The target is the proteinase inhibitor from Dickeya chrysanthemi: SSLRLPSAAELSGQWVLSGAEQHCDIRLNTDVLDGTTWKLAGDTACLQKLLPEAPVGWRPTPDGLTLTQADGSAVAFFSRNRDRYEHKLVDGSVRTLKKKA

The starting binder is a 126-residue nanobody: EVQLVESGGGLVQPGGSLRLSCAASGRNFRSLMMAWYRQAPGKGRELVAGIQGTRFTAYADSVKGRFTISRDNAKNTLYLQMNSLRPEDTAVYYCAANDLAYYSGVTEGEEYFPYWGQGTLVTVSS

Modelled complex:
């Protein structure tokens, strides 16, 4: 089947970013940050523990979603695998995004 | 577009230390995934170390415990601290970068990195 680009409305809501026995609550908002990028809210200190940079934005991407910096540049692309979205860091460790029920 | 310039290569005795630098130009240095590769005479290029952000690193088995990759985002510079150098570390060392961030792991293939420096020669000899 073809790749799907989900809407910001479909992906918006409460999410948990997890890795290395830690978790960070984040909210994917539908408030526009820049162009095709939407605002992300979360605890900066928590996010900085799990990712190379603390993202402040996000956008839907085909078969996944991307967390971004303020200027829209990517922090990490998370590829969709069933009910979770995964990013593998350079050291091989995995970070997982899951939407809260 | 990203431009990369290595420096710090030279002649050093076995057991010695050397620090390589890679100055990057262009926007968004902090989001670059970067790596050091090396090429010994008569051999192909091999991955030495990779870094994502400032804290997520990976090393080739042959250099673990002896080499340290790091970066200074304020100076747009990547470093490779090389300690306990051996003659088999003799090679041209290359800085490489990827600005896309669609893939997060360090690949074993050079094709993952669209940007490369010109290289700096490290010779480890008595």
């Amino acid at each position: 089947s073809s790749l799907r680009l989900p809407s910001a409305a479909e992906l918006s809501g409460q999410w948990v970013l997890s890795g290395a026995e830690q978790h960070c609550d984040i909210r994917l908002n539908t408030d526009v940050l820049d162009g095709t990028t939407w605002k992300l809210a979360g605890d900066t200190a928590c996010l900085q523990k799990l990712l190379p940079e603390a993202p402040v934005g996000w956008r839907p991407t085909p078969d996944g979603l991307t967390l971004t910096q303020a200027d829209g540049s990517a922090v990490a692309f998370f590829s969709r695998n069933r009910d979770r979205y995964e990013h593998k860091l350079v050291d091989g460790s995995v970070r997982t995004l899951k939407k809260k029920a | 577009e990203v431009q990369l310039v290595e420096s710090g290569g030279g002649l050093v005795q076995p057991g010695g230390s050397l620090r390589l630098s890679c100055a990057a130009s262009g926007r968004n240095f902090r989001s670059l995934m970067m790596a050091w590769y090396r090429q010994a005479p008569g051999k192909g290029r091999e991955l030495v170390a990779g870094i994502q952000g400032t804290r997520f690193t990976a090393y080739a088995d042959s250099v673990k415990g002896r080499f340290t990759i790091s970066r200074d985002n304020a100076k747009n510079t990547l470093y490779l601290q090389m300690n306990s150098l051996r003659p088999e570390d003799t090679a041209v060392y290359y800085c490489a970068a990827n600005d896309l961030a669609y893939y997060s792991g360090v690949t074993e293939g050079e094709e993952y990195f669209p940007y490369w420096g010109q290289g700096t020669l490290v010779t480890v000899s008595s």

The site mixes hydrophobic target residues, including P52, F77, L89 and V90, with polar and charged ones. The nanobody's CDR1 loop reaches target E53 and Q69, CDR2 covers target P52, L89 and V90, and CDR3 meets target F77, H87 and K88.

All structures and effects here are computed predictions and may not reflect real binding. Numbering is sequential along each chain, with no antibody scheme, and residues belong to the binder unless marked as the target's. Each mutant is built on, and compared with, the best design so far: the reference.

## Mutant 1: position 101

The mutant with A to S at position 101 shows poorer predicted binding. In CDR3, A101 only grazes target A74 and F77, whereas S101 makes a backbone hydrogen bond to target T66. Other contacts come and go, including the loss of V106 packing against target V90, but none clearly explains the decline. The start remains the reference.

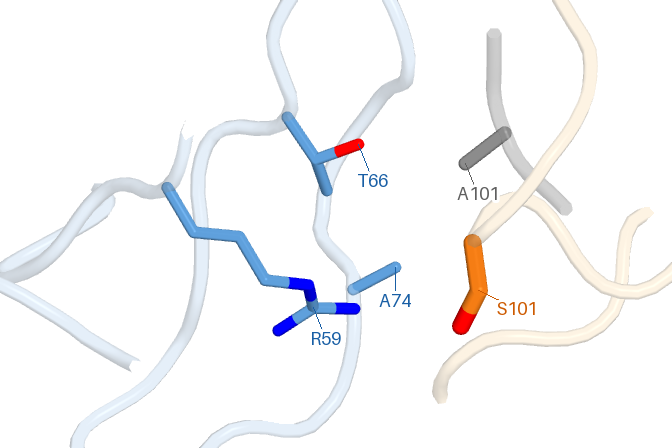
A to S at position 101 near target R59, T66 and A74, with the old binder overlaid on the new pose (old side chain gray, new orange, target residues blue). The close-ups each come from a single predicted structure, whose polar contacts are dashed; the text counts only contacts that most of the models share.

## Mutant 2: positions 30 and 52

With R to K at position 30 and Q to A at position 52, affinity is estimated to be far lower. In CDR1, R30 rests against target E53 and hydrogen-bonds to target Q69. In CDR2, Q52 lies against target P52, L89 and V90, and hydrogen-bonds to target H87 and the V90 backbone. Alanine's methyl group cannot make those bonds, a plausible cause, though both substitutions could contribute. The mutant cannot be placed reliably on the target and is dropped.

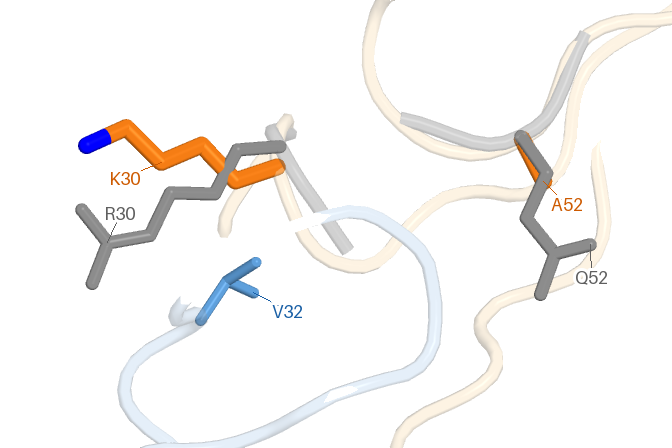
Q to A at position 52 and R to K at position 30, with target V32 and the old binder overlaid on the new pose.

## Mutant 3: positions 52 and 101

The predicted consequence of Q to A at position 52 with A to S at position 101 is greatly weakened binding. The glutamine amide is gone again, and no trustworthy pose shows what either new residue does. Suspicion falls on the shared change at position 52, although S101 is also unfavorable alone.

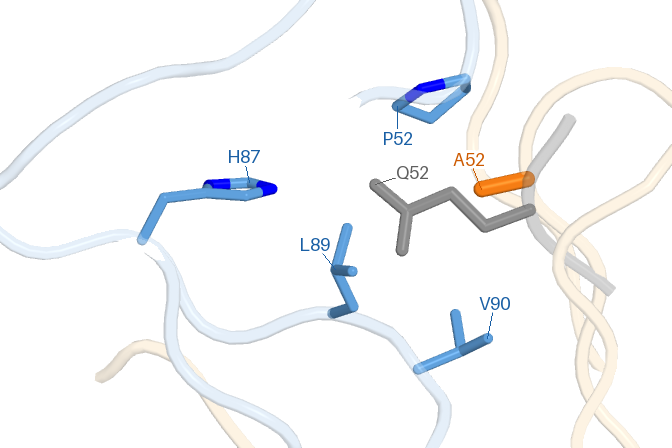
Q to A at position 52, with target P52, H87, L89 and V90.

## Mutant 4: positions 52 and 106

Q to V at position 52 with V to W at position 106 is expected to weaken the complex severely. Valine offers hydrophobic surface but lacks glutamine's reach and amide, while tryptophan adds bulk where V106 touches target V90. Either could be responsible, and the binding geometry is too uncertain to tell.

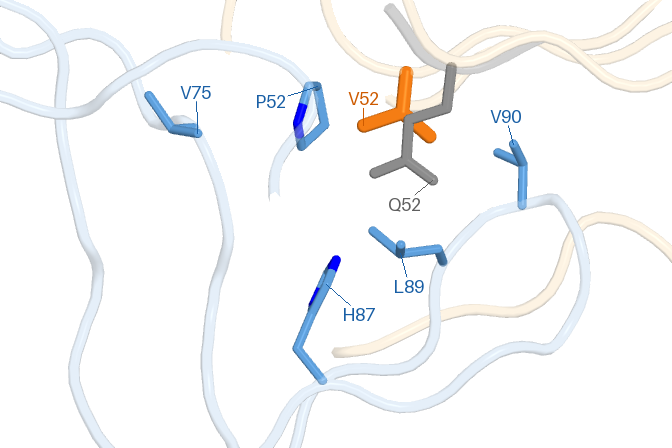
Q to V at position 52, with target P52, V75, H87, L89 and V90.

## Mutant 5: position 30

With R to K at position 30 alone, the nanobody is predicted to bind about as tightly as the reference. Lysine keeps the positive charge and the hydrogen bond to target Q69 but gives up packing against target E53. This tolerance points to position 52 as the main problem in mutant 2. The start is still the reference.

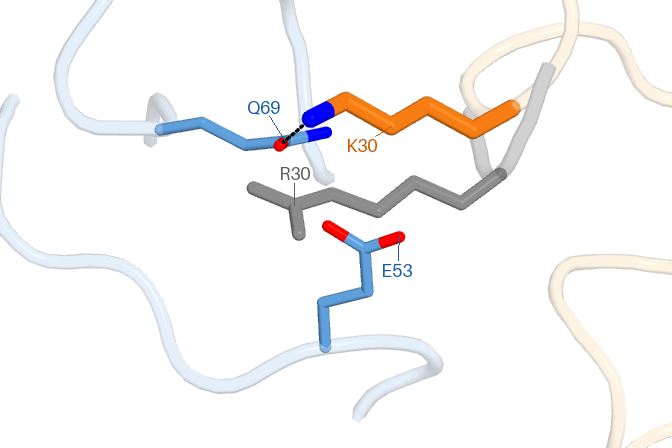
R to K at position 30, with target E53 and Q69.

## Mutant 6: positions 30 and 103

The mutant with R to K at position 30 and Y to R at position 103 shows better predicted binding. Y103, in CDR3, has no consistent partner, but R103 lies against target F77, and arginine generally pairs well with aromatic rings. The pose shifts, K30 forms a salt bridge with target D71, and S31 engages target A74.

Since K30 alone changes little, R103 probably drives the gain, perhaps with the lysine's help. This mutant becomes the reference.

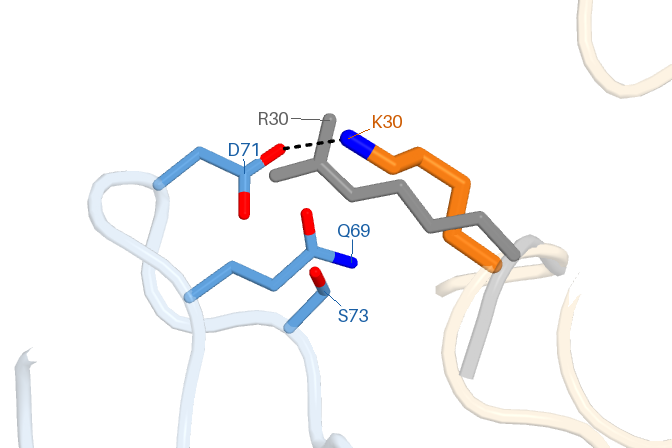
R to K at position 30, with target Q69, D71 and S73 and the old binder overlaid on the new pose.

## Mutant 7: positions 52 and 112

With Q to M at position 52 and Y to W at position 112, estimated affinity falls far below the reference's. Methionine roughly matches glutamine's length but cannot replace its hydrogen bond to target H87. Y112, in CDR3, only brushes target H87 and K88. No dependable pose emerges, and the missing amide is a likely cause, although the larger tryptophan may also interfere.

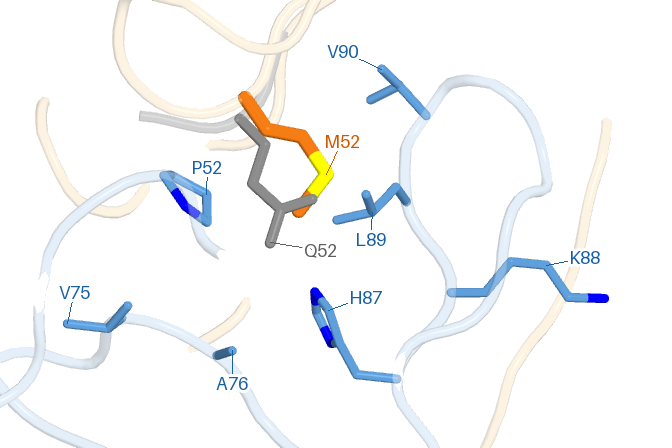
Q to M at position 52, with target P52, V75, A76, H87, K88, L89 and V90.

## Mutant 8: positions 33 and 98

The modelled consequence of M to E at position 33 with N to R at position 98 is weakened binding. M33, in CDR1, sits against target V90, while N98, in CDR3, has no stable target contact. Two new charges may be hard to accommodate near this hydrophobic patch, but the pose is too uncertain to confirm that. The pair is dropped.

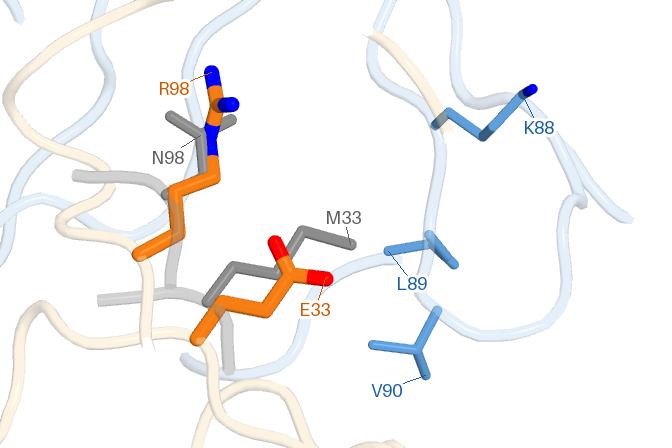
M to E at position 33 and N to R at position 98, with target K88, L89 and V90.

## Mutant 9: positions 31 and 112

S to H at position 31 with Y to E at position 112 is expected to weaken the complex, though with some doubt. S31 nestles against target A74 and hydrogen-bonds to its backbone. H31 instead bonds to target E53 and S73 and touches target Q69, while K30 switches its salt bridge from target D71 to E53. E112 finds no lasting partner. The new contacts may not repay those displaced, and the reference stands.

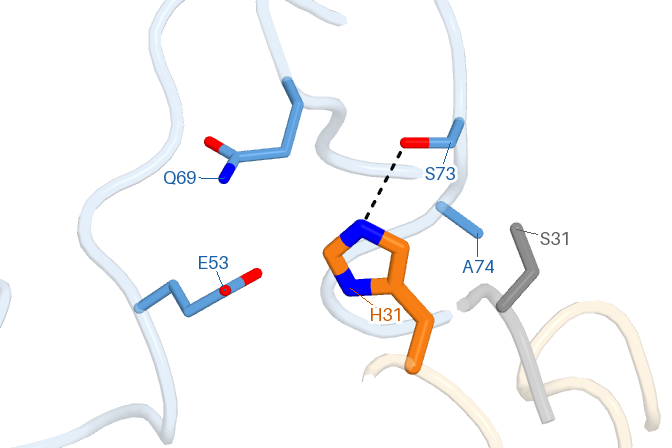
S to H at position 31, with target E53, Q69, S73 and A74.

## Mutant 10: position 101

With A to S at position 101, the nanobody is predicted to bind more tightly than the reference. A101 skims target R59, T66 and A74, whereas the backbone of S101 hydrogen-bonds to both target R59 and T66.

The same substitution is unfavorable in mutant 1, so the pose adopted with K30 and R103 may position this loop to benefit from serine. S101 joins the reference.

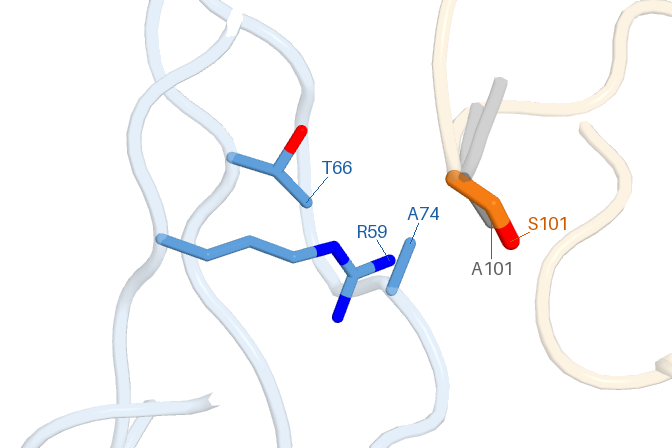
A to S at position 101, with target R59, T66 and A74.

## Mutant 11: positions 31 and 33

The mutant with S to I at position 31 and M to Y at position 33 shows poorer computed binding. I31 leans on target E53, Q69 and S73 but loses the hydrogen bond to target A74. Y33 keeps the contact with target V90. As the pose shifts, K30 leaves target D71 and Q52 loses its bond to target H87, suggesting that the added bulk displaces useful contacts. Neither substitution is kept.

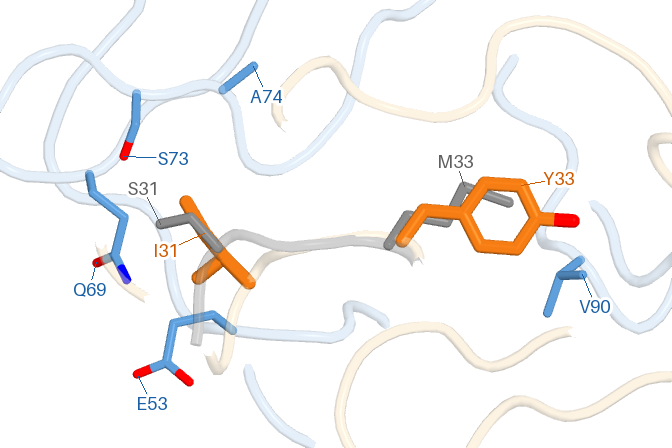
S to I at position 31 and M to Y at position 33, with target E53, Q69, S73, A74 and V90 and the old binder overlaid on the new pose.

## Mutant 12: position 52

With Q to A at position 52 alone, affinity is estimated to be far lower than the reference's. Trimming the side chain that touches target P52 and V90 and bonds to target H87 leaves no credible binding pose. This isolates what the earlier pairs suggest: the modelled interface depends on Q52.

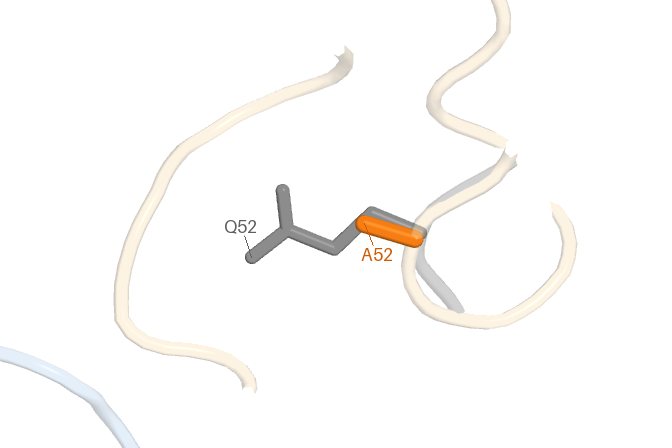
Q to A at position 52, with the old binder overlaid on the new pose and no target residue close enough to draw.

## Mutant 13: positions 103 and 105

The predicted consequence of R to Y at position 103 with G to N at position 105 is much weaker binding. Y103 scarcely reaches target F77, the arginine's packing partner. G105 lightly touches target D63, whereas N105 packs and hydrogen-bonds with target H87 and K88. Elsewhere, S31 and R55 lose bonds to the target backbone. A cost for removing R103 fits mutant 6, but replacing a flexible glycine may also distort CDR3. The reference is unchanged.

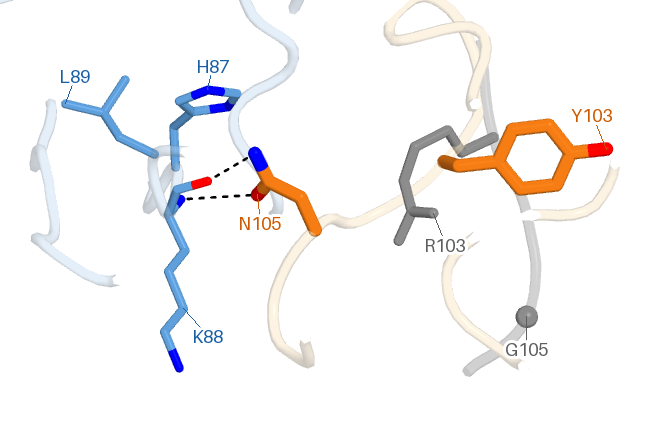
G to N at position 105 and R to Y at position 103, with target H87, K88 and L89 and the old binder overlaid on the new pose.

## Mutant 14: positions 30 and 51

K to T at position 30 with I to W at position 51 is expected to weaken the complex greatly. Threonine cannot keep the salt bridge to target D71. I51 hardly contacts target V90, but tryptophan there might disturb neighboring Q52. The pose is unreliable and the two effects cannot be separated. Both substitutions are dropped.

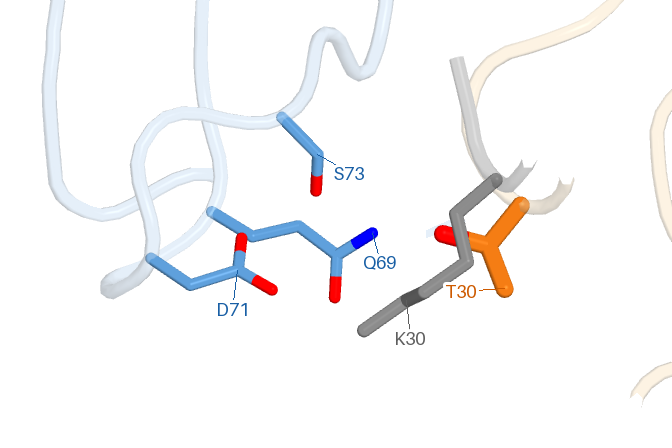
K to T at position 30, with target Q69, D71 and S73.

## Mutant 15: positions 33 and 98

With M to E at position 33 and N to V at position 98, the nanobody is predicted to bind more tightly than the reference. E33 touches target V90 less than methionine does, and V98, like asparagine, has no regular target partner. Q52 trades target P52 and H87 for packing against target L89 and a hydrogen bond to the target K88 backbone.

These contacts do not readily explain the gain. Comparison with mutant 8 suggests that valine suits position 98 better than arginine, although that mutant also lacks S101. Both substitutions are kept.

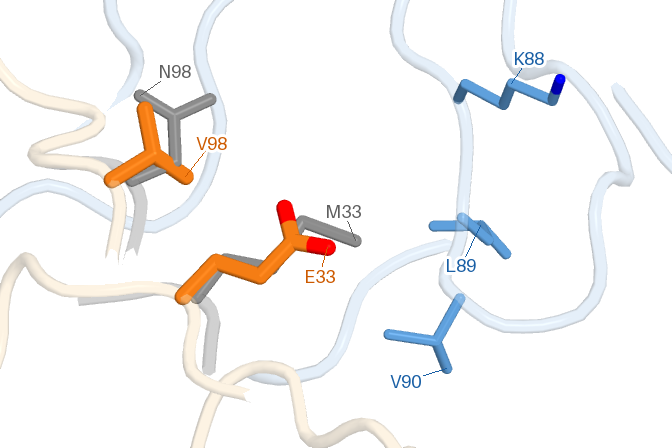
M to E at position 33 and N to V at position 98, with target K88, L89 and V90.

## What this target wants

Mutant 15 is the best design overall, carrying K30, E33, V98, S101 and R103. It is predicted to bind far better than the start, with moderate confidence in the modelled interface.

Its sequence is: EVQLVESGGGLVQPGGSLRLSCAASGRNFKSLEMAWYRQAPGKGRELVAGIQGTRFTAYADSVKGRFTISRDNAKNTLYLQMNSLRPEDTAVYYCAAVDLSYRSGVTEGEEYFPYWGQGTLVTVSS

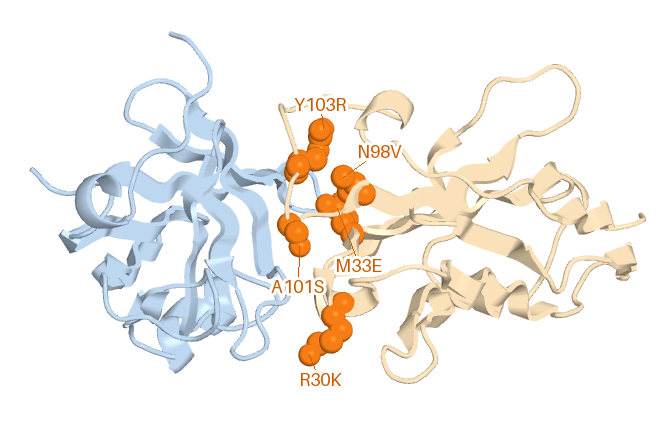
The final complex, with the target pale blue, the binder pale orange and the side chains that differ from the start as orange spheres.

Above all, the predictions favor glutamine at position 52, where it combines packing around target L89 and V90 with hydrogen bonding. Beside it, aromatic F56 covers hydrophobic surface and R55 bonds to the target backbone, though neither is varied here.

In CDR1, they favor a positive side chain at position 30 facing target D71, and a small polar one at position 31 against target A74. In CDR3, they favor arginine at position 103 on target F77 and, in that setting, serine at position 101 near target T66. S104 and G105 add hydrogen bonds to target D63, and E108 forms a salt bridge with target K88. E33 and V98 are supported only as a pair.

The clearest thing to avoid is replacing Q52. Larger side chains at positions 31, 51 and 105, and arginine at position 98, also look unfavorable in the predictions, although each appears only alongside a second substitution.